# A nanobody against a lipid-transfer protein from Aquilegia coerulea

The surface covered by the nanobody on this non-specific lipid-transfer protein had two neighboring parts: an acidic loop, and a helical face where charged side chains lay beside a tryptophan.

Target sequence: MICVFLVLLAMVQVTQADEAYTCLDIQNYMLACTAFMIGDVPRPSLICCDNLKQVRDWGVTTKDKRETCNCLKLAISTYQHIIDERLASMLGMCEVTLSFSLSKNMDCNSIS

Starting nanobody: QVQLVESGGGLVQAGDSLRVSCAGSGFTFIKYIMGWFRQAPGKEREFVASIRSAGSTNYADSVRGRFTISRDNAESMMYLQMNSLKPEDTAVYYCAALFRPSSGGILPSDYRYWGQGTQVTVSS

Predicted starting complex, target first:
Amino acid sequence: MICVFLVLLAMVQVTQADEAYTCLDIQNYMLACTAFMIGDVPRPSLICCDNLKQVRDWGVTTKDKRETCNCLKLAISTYQHIIDERLASMLGMCEVTLSFSLSKNMDCNSIS
Amino acid sequence: QVQLVESGGGLVQAGDSLRVSCAGSGFTFIKYIMGWFRQAPGKEREFVASIRSAGSTNYADSVRGRFTISRDNAESMMYLQMNSLKPEDTAVYYCAALFRPSSGGILPSDYRYWGQGTQVTVSS
Repeated sequence: MICVFLVLLAMVQVTQADEAYTCLDIQNYMLACTAFMIGDVPRPSLICCDNLKQVRDWGVTTKDKRETCNCLKLAISTYQHIIDERLASMLGMCEVTLSFSLSKNMDCNSIS
Repeated sequence: QVQLVESGGGLVQAGDSLRVSCAGSGFTFIKYIMGWFRQAPGKEREFVASIRSAGSTNYADSVRGRFTISRDNAESMMYLQMNSLKPEDTAVYYCAALFRPSSGGILPSDYRYWGQGTQVTVSS
């Protein structure tokens, strides 16, 4: 009986989806956008916009959206020379809609 | 209890078209990059096509222009429309799912979850 229980628990653990992500994952995705955010290129690259769409689609639940927001806020705080106007316009230029706007001072707790 | 189930394989003639499908369950489908791979007898599994959540696609050179990958996130389905089929397209076609790509999603080792495969046979 105990052996059957342990085997069933192991099988369940092996087959469950692992959808955890970290702020490092978000930061790595944002690297493609840095050239635009600091003024080195006139528009976000196709890779930058594609990565923002992927980040959007990770944000299914309110918890996901708040975690994503906090990770983006952290990433923005670590990049030097970000231009506020570019940060504010980036989502629109990529045709990406998030439940919050990008800024250096995002309020992630207000997301519903 | 992630499951990926392919369907729609079969025997066709060279020049024909065929559509294979993949049904996903047990994971949040829209969060994943989805991919098609294939394996011919005696060969290694090779990349065919991938599609990101928002619909951006990537194709192996051997199928570009003939195959079209698509997804329906509401139904948790992925499709591969295969046109102008050739005998060298004969293979088992596998559906695969990737969360958090490290290398762009073209290697079998990039993908965590796999289906059992569906046979596509193209006779001359």

Every structure and binding outcome here was computed, and none was measured. Numbering runs sequentially along each chain, without an antibody scheme. Each mutant was made from, and compared with, the parent sequence, meaning the best design so far. Swapped residues always belonged to the binder, and their contact partners to the target.

## The three binding loops

The first mutant changed glycine 26 to arginine and isoleucine 30 to phenylalanine, both in CDR1. Gly26 had grazed the target's Ala17, and Ile30 had packed against Asp57. Affinity was estimated to be far lower than the parent's. No reliable pose emerged, and either larger side chain could have crowded the interface.

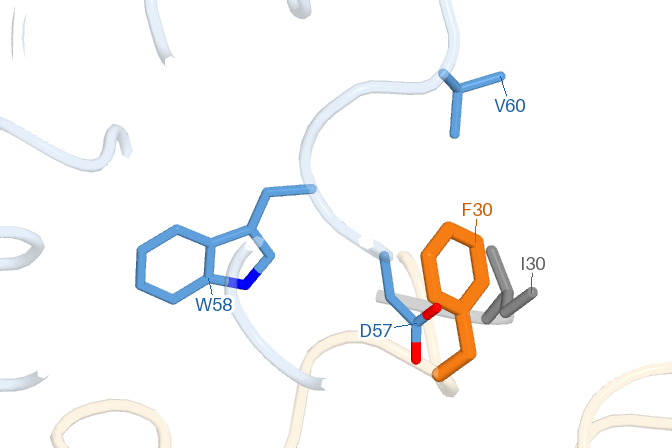
Isoleucine 30 to phenylalanine near the target's Asp57, Trp58 and Val60, with the old side chain gray, the new one orange and target residues blue. The close-ups each come from a single predicted structure, whose polar contacts are dashed; the text counts only contacts that most of the models share.

Isoleucine 30 to lysine was then paired with phenylalanine 99 to tyrosine in CDR3, where Phe99 had rested against the target's Glu19, Tyr21 and Trp58. In predicted binding, this was a large step backward. The complex could not be modelled confidently, although lysine might have seemed a natural partner for Asp57.

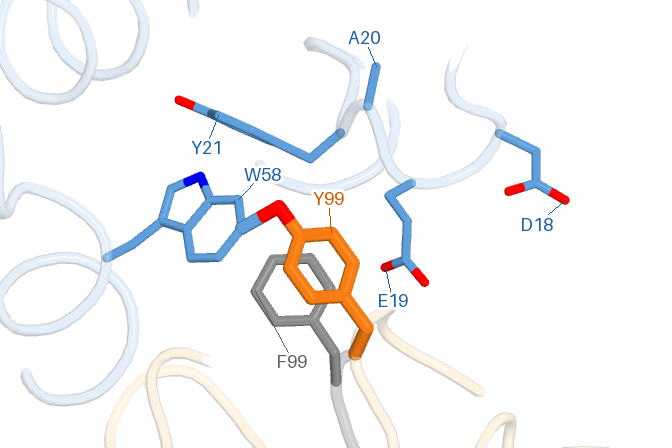
Phenylalanine 99 to tyrosine, with the target's Glu19, Tyr21 and Trp58.

In CDR2, alanine 54 to leucine replaced a methyl group that had touched the target's Lys53. The swap sharply reduced predicted affinity and left the pose uncertain. A branched, purely hydrophobic side chain may have suited this charged patch poorly.

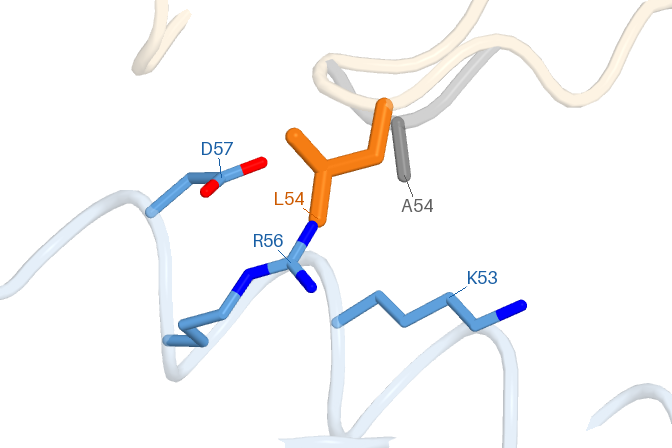
Alanine 54 to leucine, laid onto the parent's pose, with the target's Lys53, Arg56 and Asp57.

Isoleucine 30 to histidine came with arginine 100 to leucine. In CDR3, Arg100 had formed a salt bridge with the target's Asp25, hydrogen-bonded to the Ala20 backbone and packed on Trp58. The model expected binding to fall and offered no dependable pose. Leucine could supply neither polar interaction, though the histidine may also have mattered.

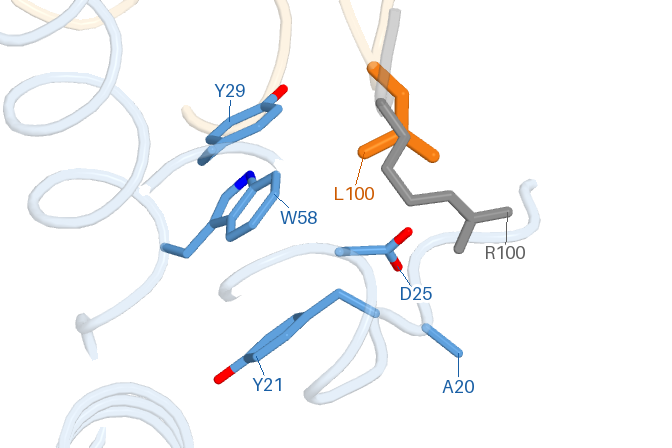
Arginine 100 to leucine, with the target's Ala20, Asp25 and Trp58.

Phenylalanine 27 to aspartate altered a CDR1 residue that had only brushed the target's Ala17 and Glu19. Estimated affinity was far below the parent's, with no convincing placement. Such light contacts did not explain the loss; perhaps the ring supported its own loop, or the acidic target loop repelled the new charge.

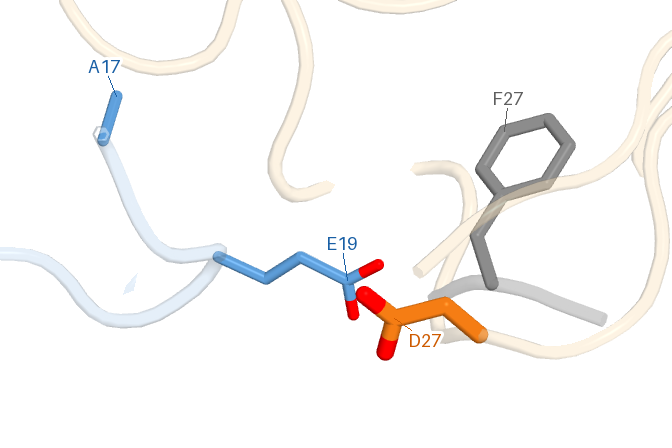
Phenylalanine 27 to aspartate, with the target's Ala17 and Glu19.

Serine 56 to lysine, at a CDR2 residue hydrogen-bonded to the target's Asp50, was combined with arginine 100 to tyrosine, at the partner of Asp25. For predicted binding, the pair was a step backward. The pose was unresolved, and loss of the salt bridge was one possible cause.

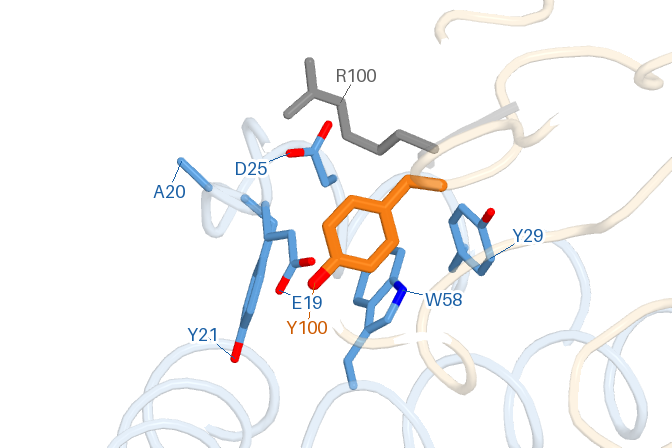
Arginine 100 to tyrosine, laid onto the parent's pose, with the target's Ala20, Asp25 and Trp58.

## Around the acidic loop

Threonine 28 to arginine accompanied arginine 100 to phenylalanine. Thr28, in CDR1, had hydrogen-bonded to the target's Glu19 through both backbone and side chain. Together the swaps greatly reduced predicted affinity. Without a trustworthy pose, this mutant could not separate their effects.

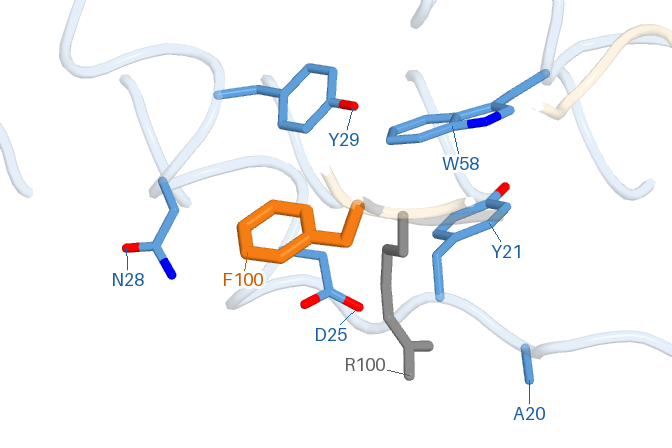
Arginine 100 to phenylalanine, with the target's Asp25, Tyr29 and Trp58.

Tyrosine 32 to glycine in CDR1 was joined by tyrosine 113 to leucine in CDR3. Tyr32 had packed against and hydrogen-bonded to the target's Glu19, while Tyr113 had bonded to the Asp18 backbone. The model expected binding to fall steeply and settled on no clear pose. Removing both rings and their hydroxyls plausibly loosened the hold on this loop.

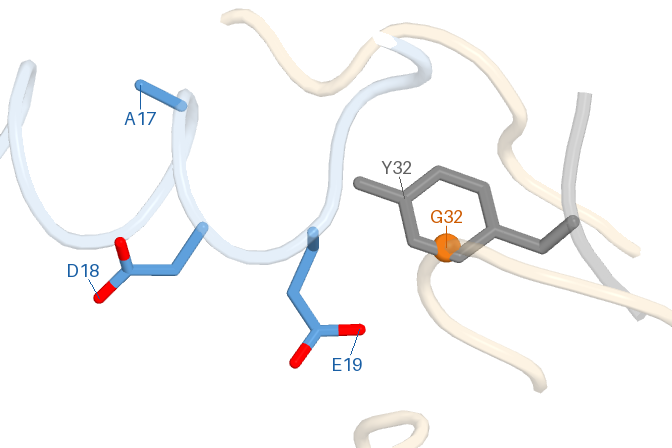
Tyrosine 32 to glycine, with the target's Ala17, Asp18 and Glu19.

Threonine 28 to arginine was next made alone, again replacing a partner of the target's Glu19. Affinity was estimated to be far lower than the parent's, and the pose was unreliable. This swap was therefore enough for a large loss, suggesting that a short hydrogen-bonding side chain mattered more here than complementary charge.

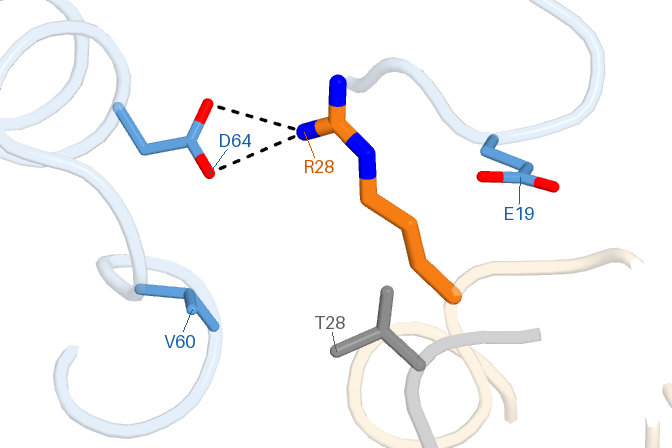
Threonine 28 to arginine, with the target's Glu19, Val60 and Asp64.

Phenylalanine 99 to histidine put a polar ring where the old one had touched the target's Glu19, Tyr21 and Trp58. In predicted binding, it was neither a gain nor a loss, and the parent was kept. His99 packed along Glu19, Ala20 and Tyr21 and bonded to the Glu19 backbone. Both it and the binder's Arg100 lost their packing on Trp58, so gains and losses may have cancelled.

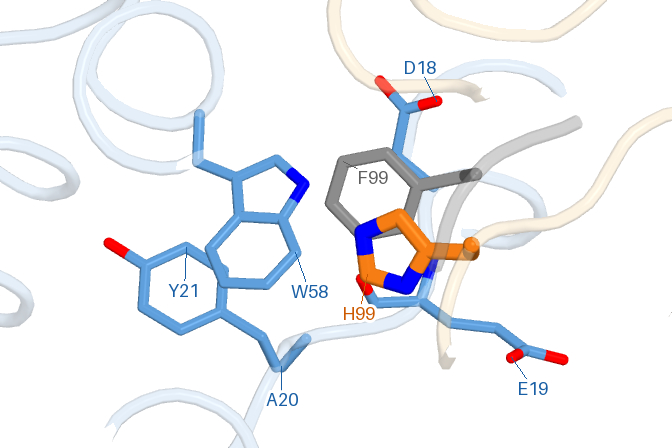
Phenylalanine 99 to histidine, with the target's Glu19, Ala20, Tyr21 and Trp58.

Lysine 31 to arginine was tested with phenylalanine 99 to valine. Lys31, in CDR1, had formed salt bridges with the target's Glu19 and Asp64, bonded through its backbone to Gln54 and Trp58, and packed on Trp58 and Val60. The swaps reduced predicted affinity and gave no firm pose. Arginine's broader tip or valine's shorter reach could have been responsible.

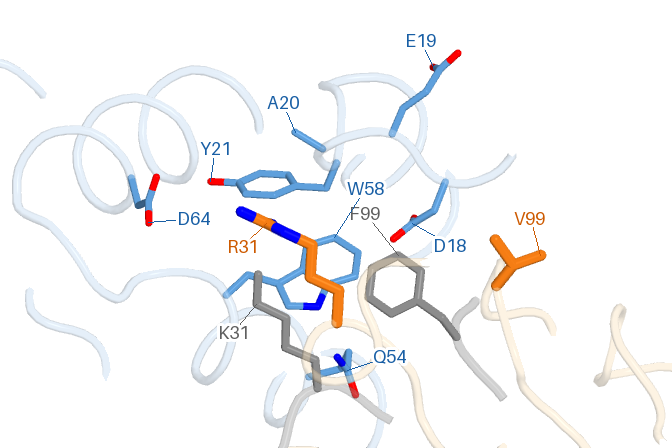
Lysine 31 to arginine and phenylalanine 99 to valine, with the target's Glu19, Trp58 and Asp64.

## The helical face

Glycine 26 to serine, beside the target's Ala17, came with proline 101 to glutamine in CDR3, where the proline had packed on the helical Tyr29. The model expected binding to fall. Ser26 still only grazed Ala17, and Gln101 made a backbone hydrogen bond to Tyr29. The binder's Thr28 shifted from Glu19 to Asp18, and its Lys31 lost the Glu19 salt bridge. These contacts did not clearly explain the decline.

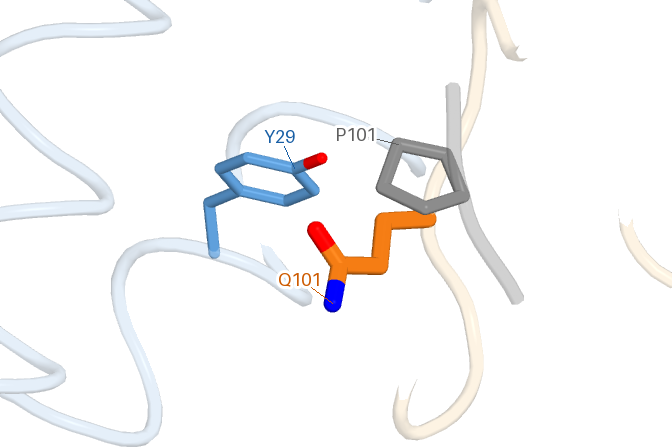
Proline 101 to glutamine, with the target's Tyr29.

Alanine 54 to glutamine returned to the CDR2 position beside the target's Lys53. Affinity was estimated to be far higher than the parent's, and this mutant became the parent sequence. The glutamine packed on Arg56. The binder's Arg52 gained a hydrogen bond to the Asp50 backbone, and its Pro101 a backbone bond to Tyr29, although Lys31 lost its bridge to Glu19. A flexible side chain with a polar tip probably suited this charged helix better than leucine had.

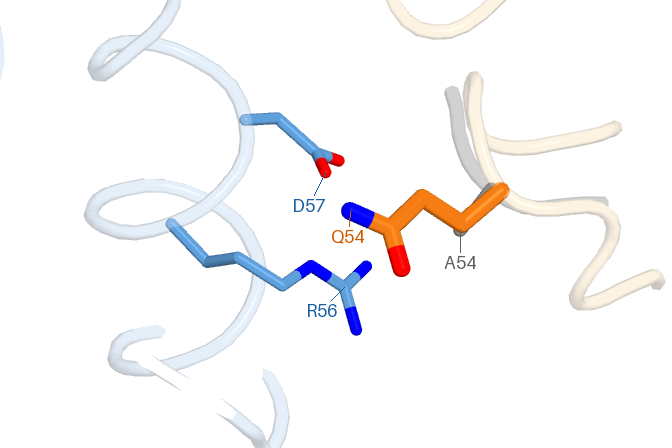
Alanine 54 to glutamine, with the old binder laid onto the new pose beside the target's Arg56 and Asp57.

Glutamine 54 to tyrosine, at the new contact with the target's Arg56, was combined with arginine 100 to asparagine, at the bridge to Asp25. In predicted binding, this was a large step backward. Tyr54 packed on Lys53 and Arg56 and hydrogen-bonded to Asp57, but Asn100 scarcely reached Asp25, and the binder's Arg52 lost its bonds to Asp50 and the target's Gln54. Losing Arg100 was a plausible cause, though it was never swapped alone.

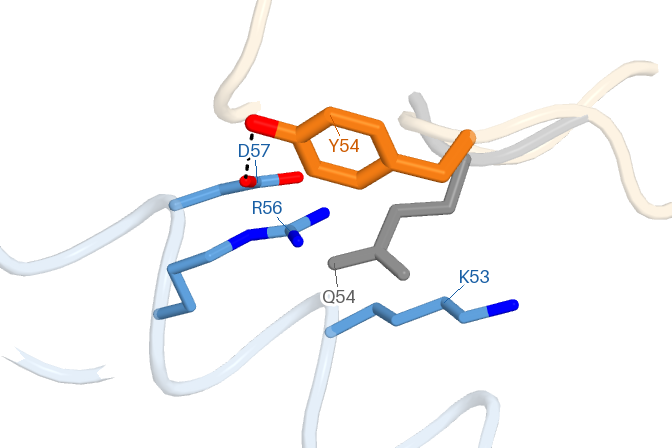
Glutamine 54 to tyrosine, with the old binder laid onto the new pose beside the target's Lys53, Arg56 and Asp57.

Arginine 52 to tyrosine replaced a CDR2 residue that had formed a salt bridge with the target's Asp57, hydrogen-bonded to Gln54 and the Asp50 backbone, and packed on Lys53. The swap sharply reduced predicted affinity, leaving no credible pose. The ring may not have fitted the loop as it stood.

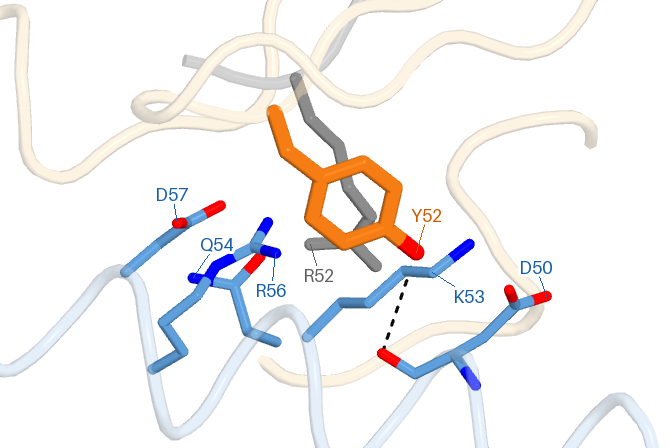
Arginine 52 to tyrosine, with the target's Asp50, Lys53, Gln54 and Asp57.

Arginine 52 to tyrosine was then paired with serine 53 to glycine, whose serine had hydrogen-bonded to the target's Asp57. The model expected binding to rise greatly, and both swaps entered the parent sequence. Tyr52 packed on the target's Lys53 and Gln54, while Gly53 bonded to Asp57 through its backbone. The binder's Thr28 and Tyr32 moved hydrogen bonds from Glu19 to Asp18. Glycine apparently gave the loop room or flexibility to seat the ring, although its effect without the tyrosine was untested.

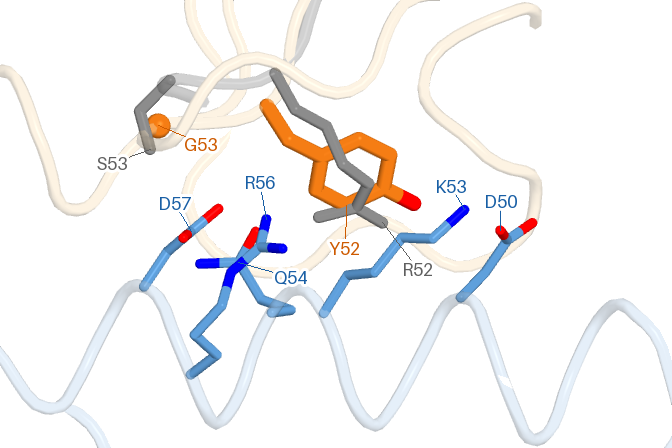
Arginine 52 to tyrosine and serine 53 to glycine, with the target's Lys53, Gln54 and Asp57.

Proline 101 to leucine changed a residue that had packed on the target's Gln54 and made a backbone hydrogen bond to Tyr29. Estimated affinity was close to that of the parent, which was retained. Leu101 kept the bond and packed on Asp50, while the binder's Arg100 lost its packing on Trp58, perhaps an even trade.

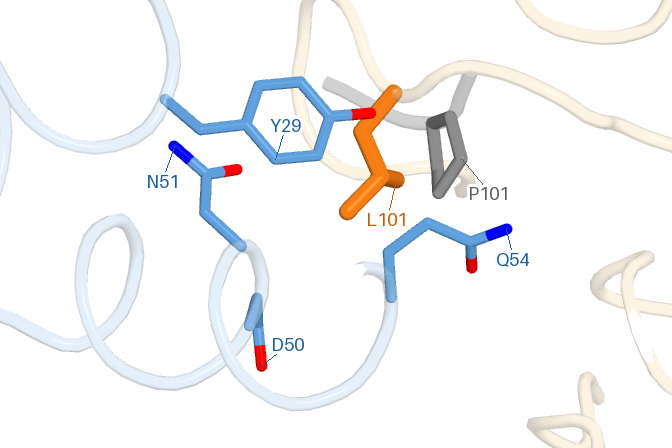
Proline 101 to leucine, with the target's Tyr29, Asp50 and Gln54.

## The interface as a whole

The best design carried arginine 52 to tyrosine, serine 53 to glycine and alanine 54 to glutamine. Its interface was confidently modelled, and its predicted binding far exceeded that of the starting nanobody.

Final nanobody: QVQLVESGGGLVQAGDSLRVSCAGSGFTFIKYIMGWFRQAPGKEREFVASIYGQGSTNYADSVRGRFTISRDNAESMMYLQMNSLKPEDTAVYYCAALFRPSSGGILPSDYRYWGQGTQVTVSS

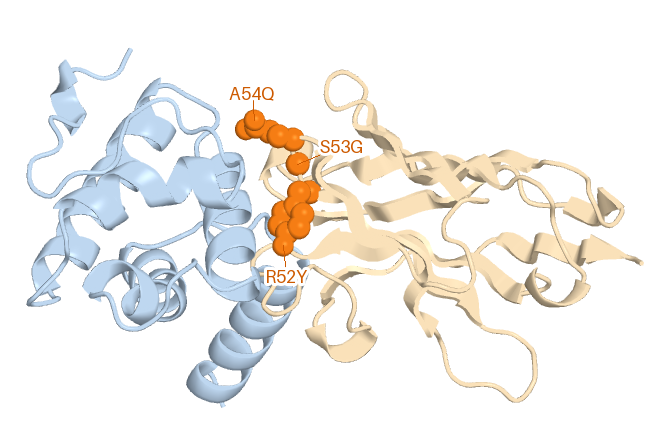
The final complex, with the target pale blue, the binder pale orange and side chains that differ from the start as orange spheres.

Against the target's helix from Lys53 to Asp57, the predictions favored a binder with flexible, polar glutamine at 54 and tyrosine at 52, the latter only alongside glycine at 53. At the acidic loop they favored keeping the binder's Phe27, the short Thr28 and a ring at 99, either phenylalanine or histidine. Position 101 accepted proline or leucine.

The modelled interface also rested on the binder's Lys31 and Arg100, which paired with the target's Asp64 and Asp25 and packed on Trp58, and on Tyr32 and Tyr113, which hydrogen-bonded to the acidic loop. Every mutant that replaced one of these, or Ile30, was predicted to bind less well, though each carried a second swap. The clearest things to avoid, by these predictions, were aspartate at 27, arginine at 28, leucine at 54 and tyrosine at 52 beside serine at 53.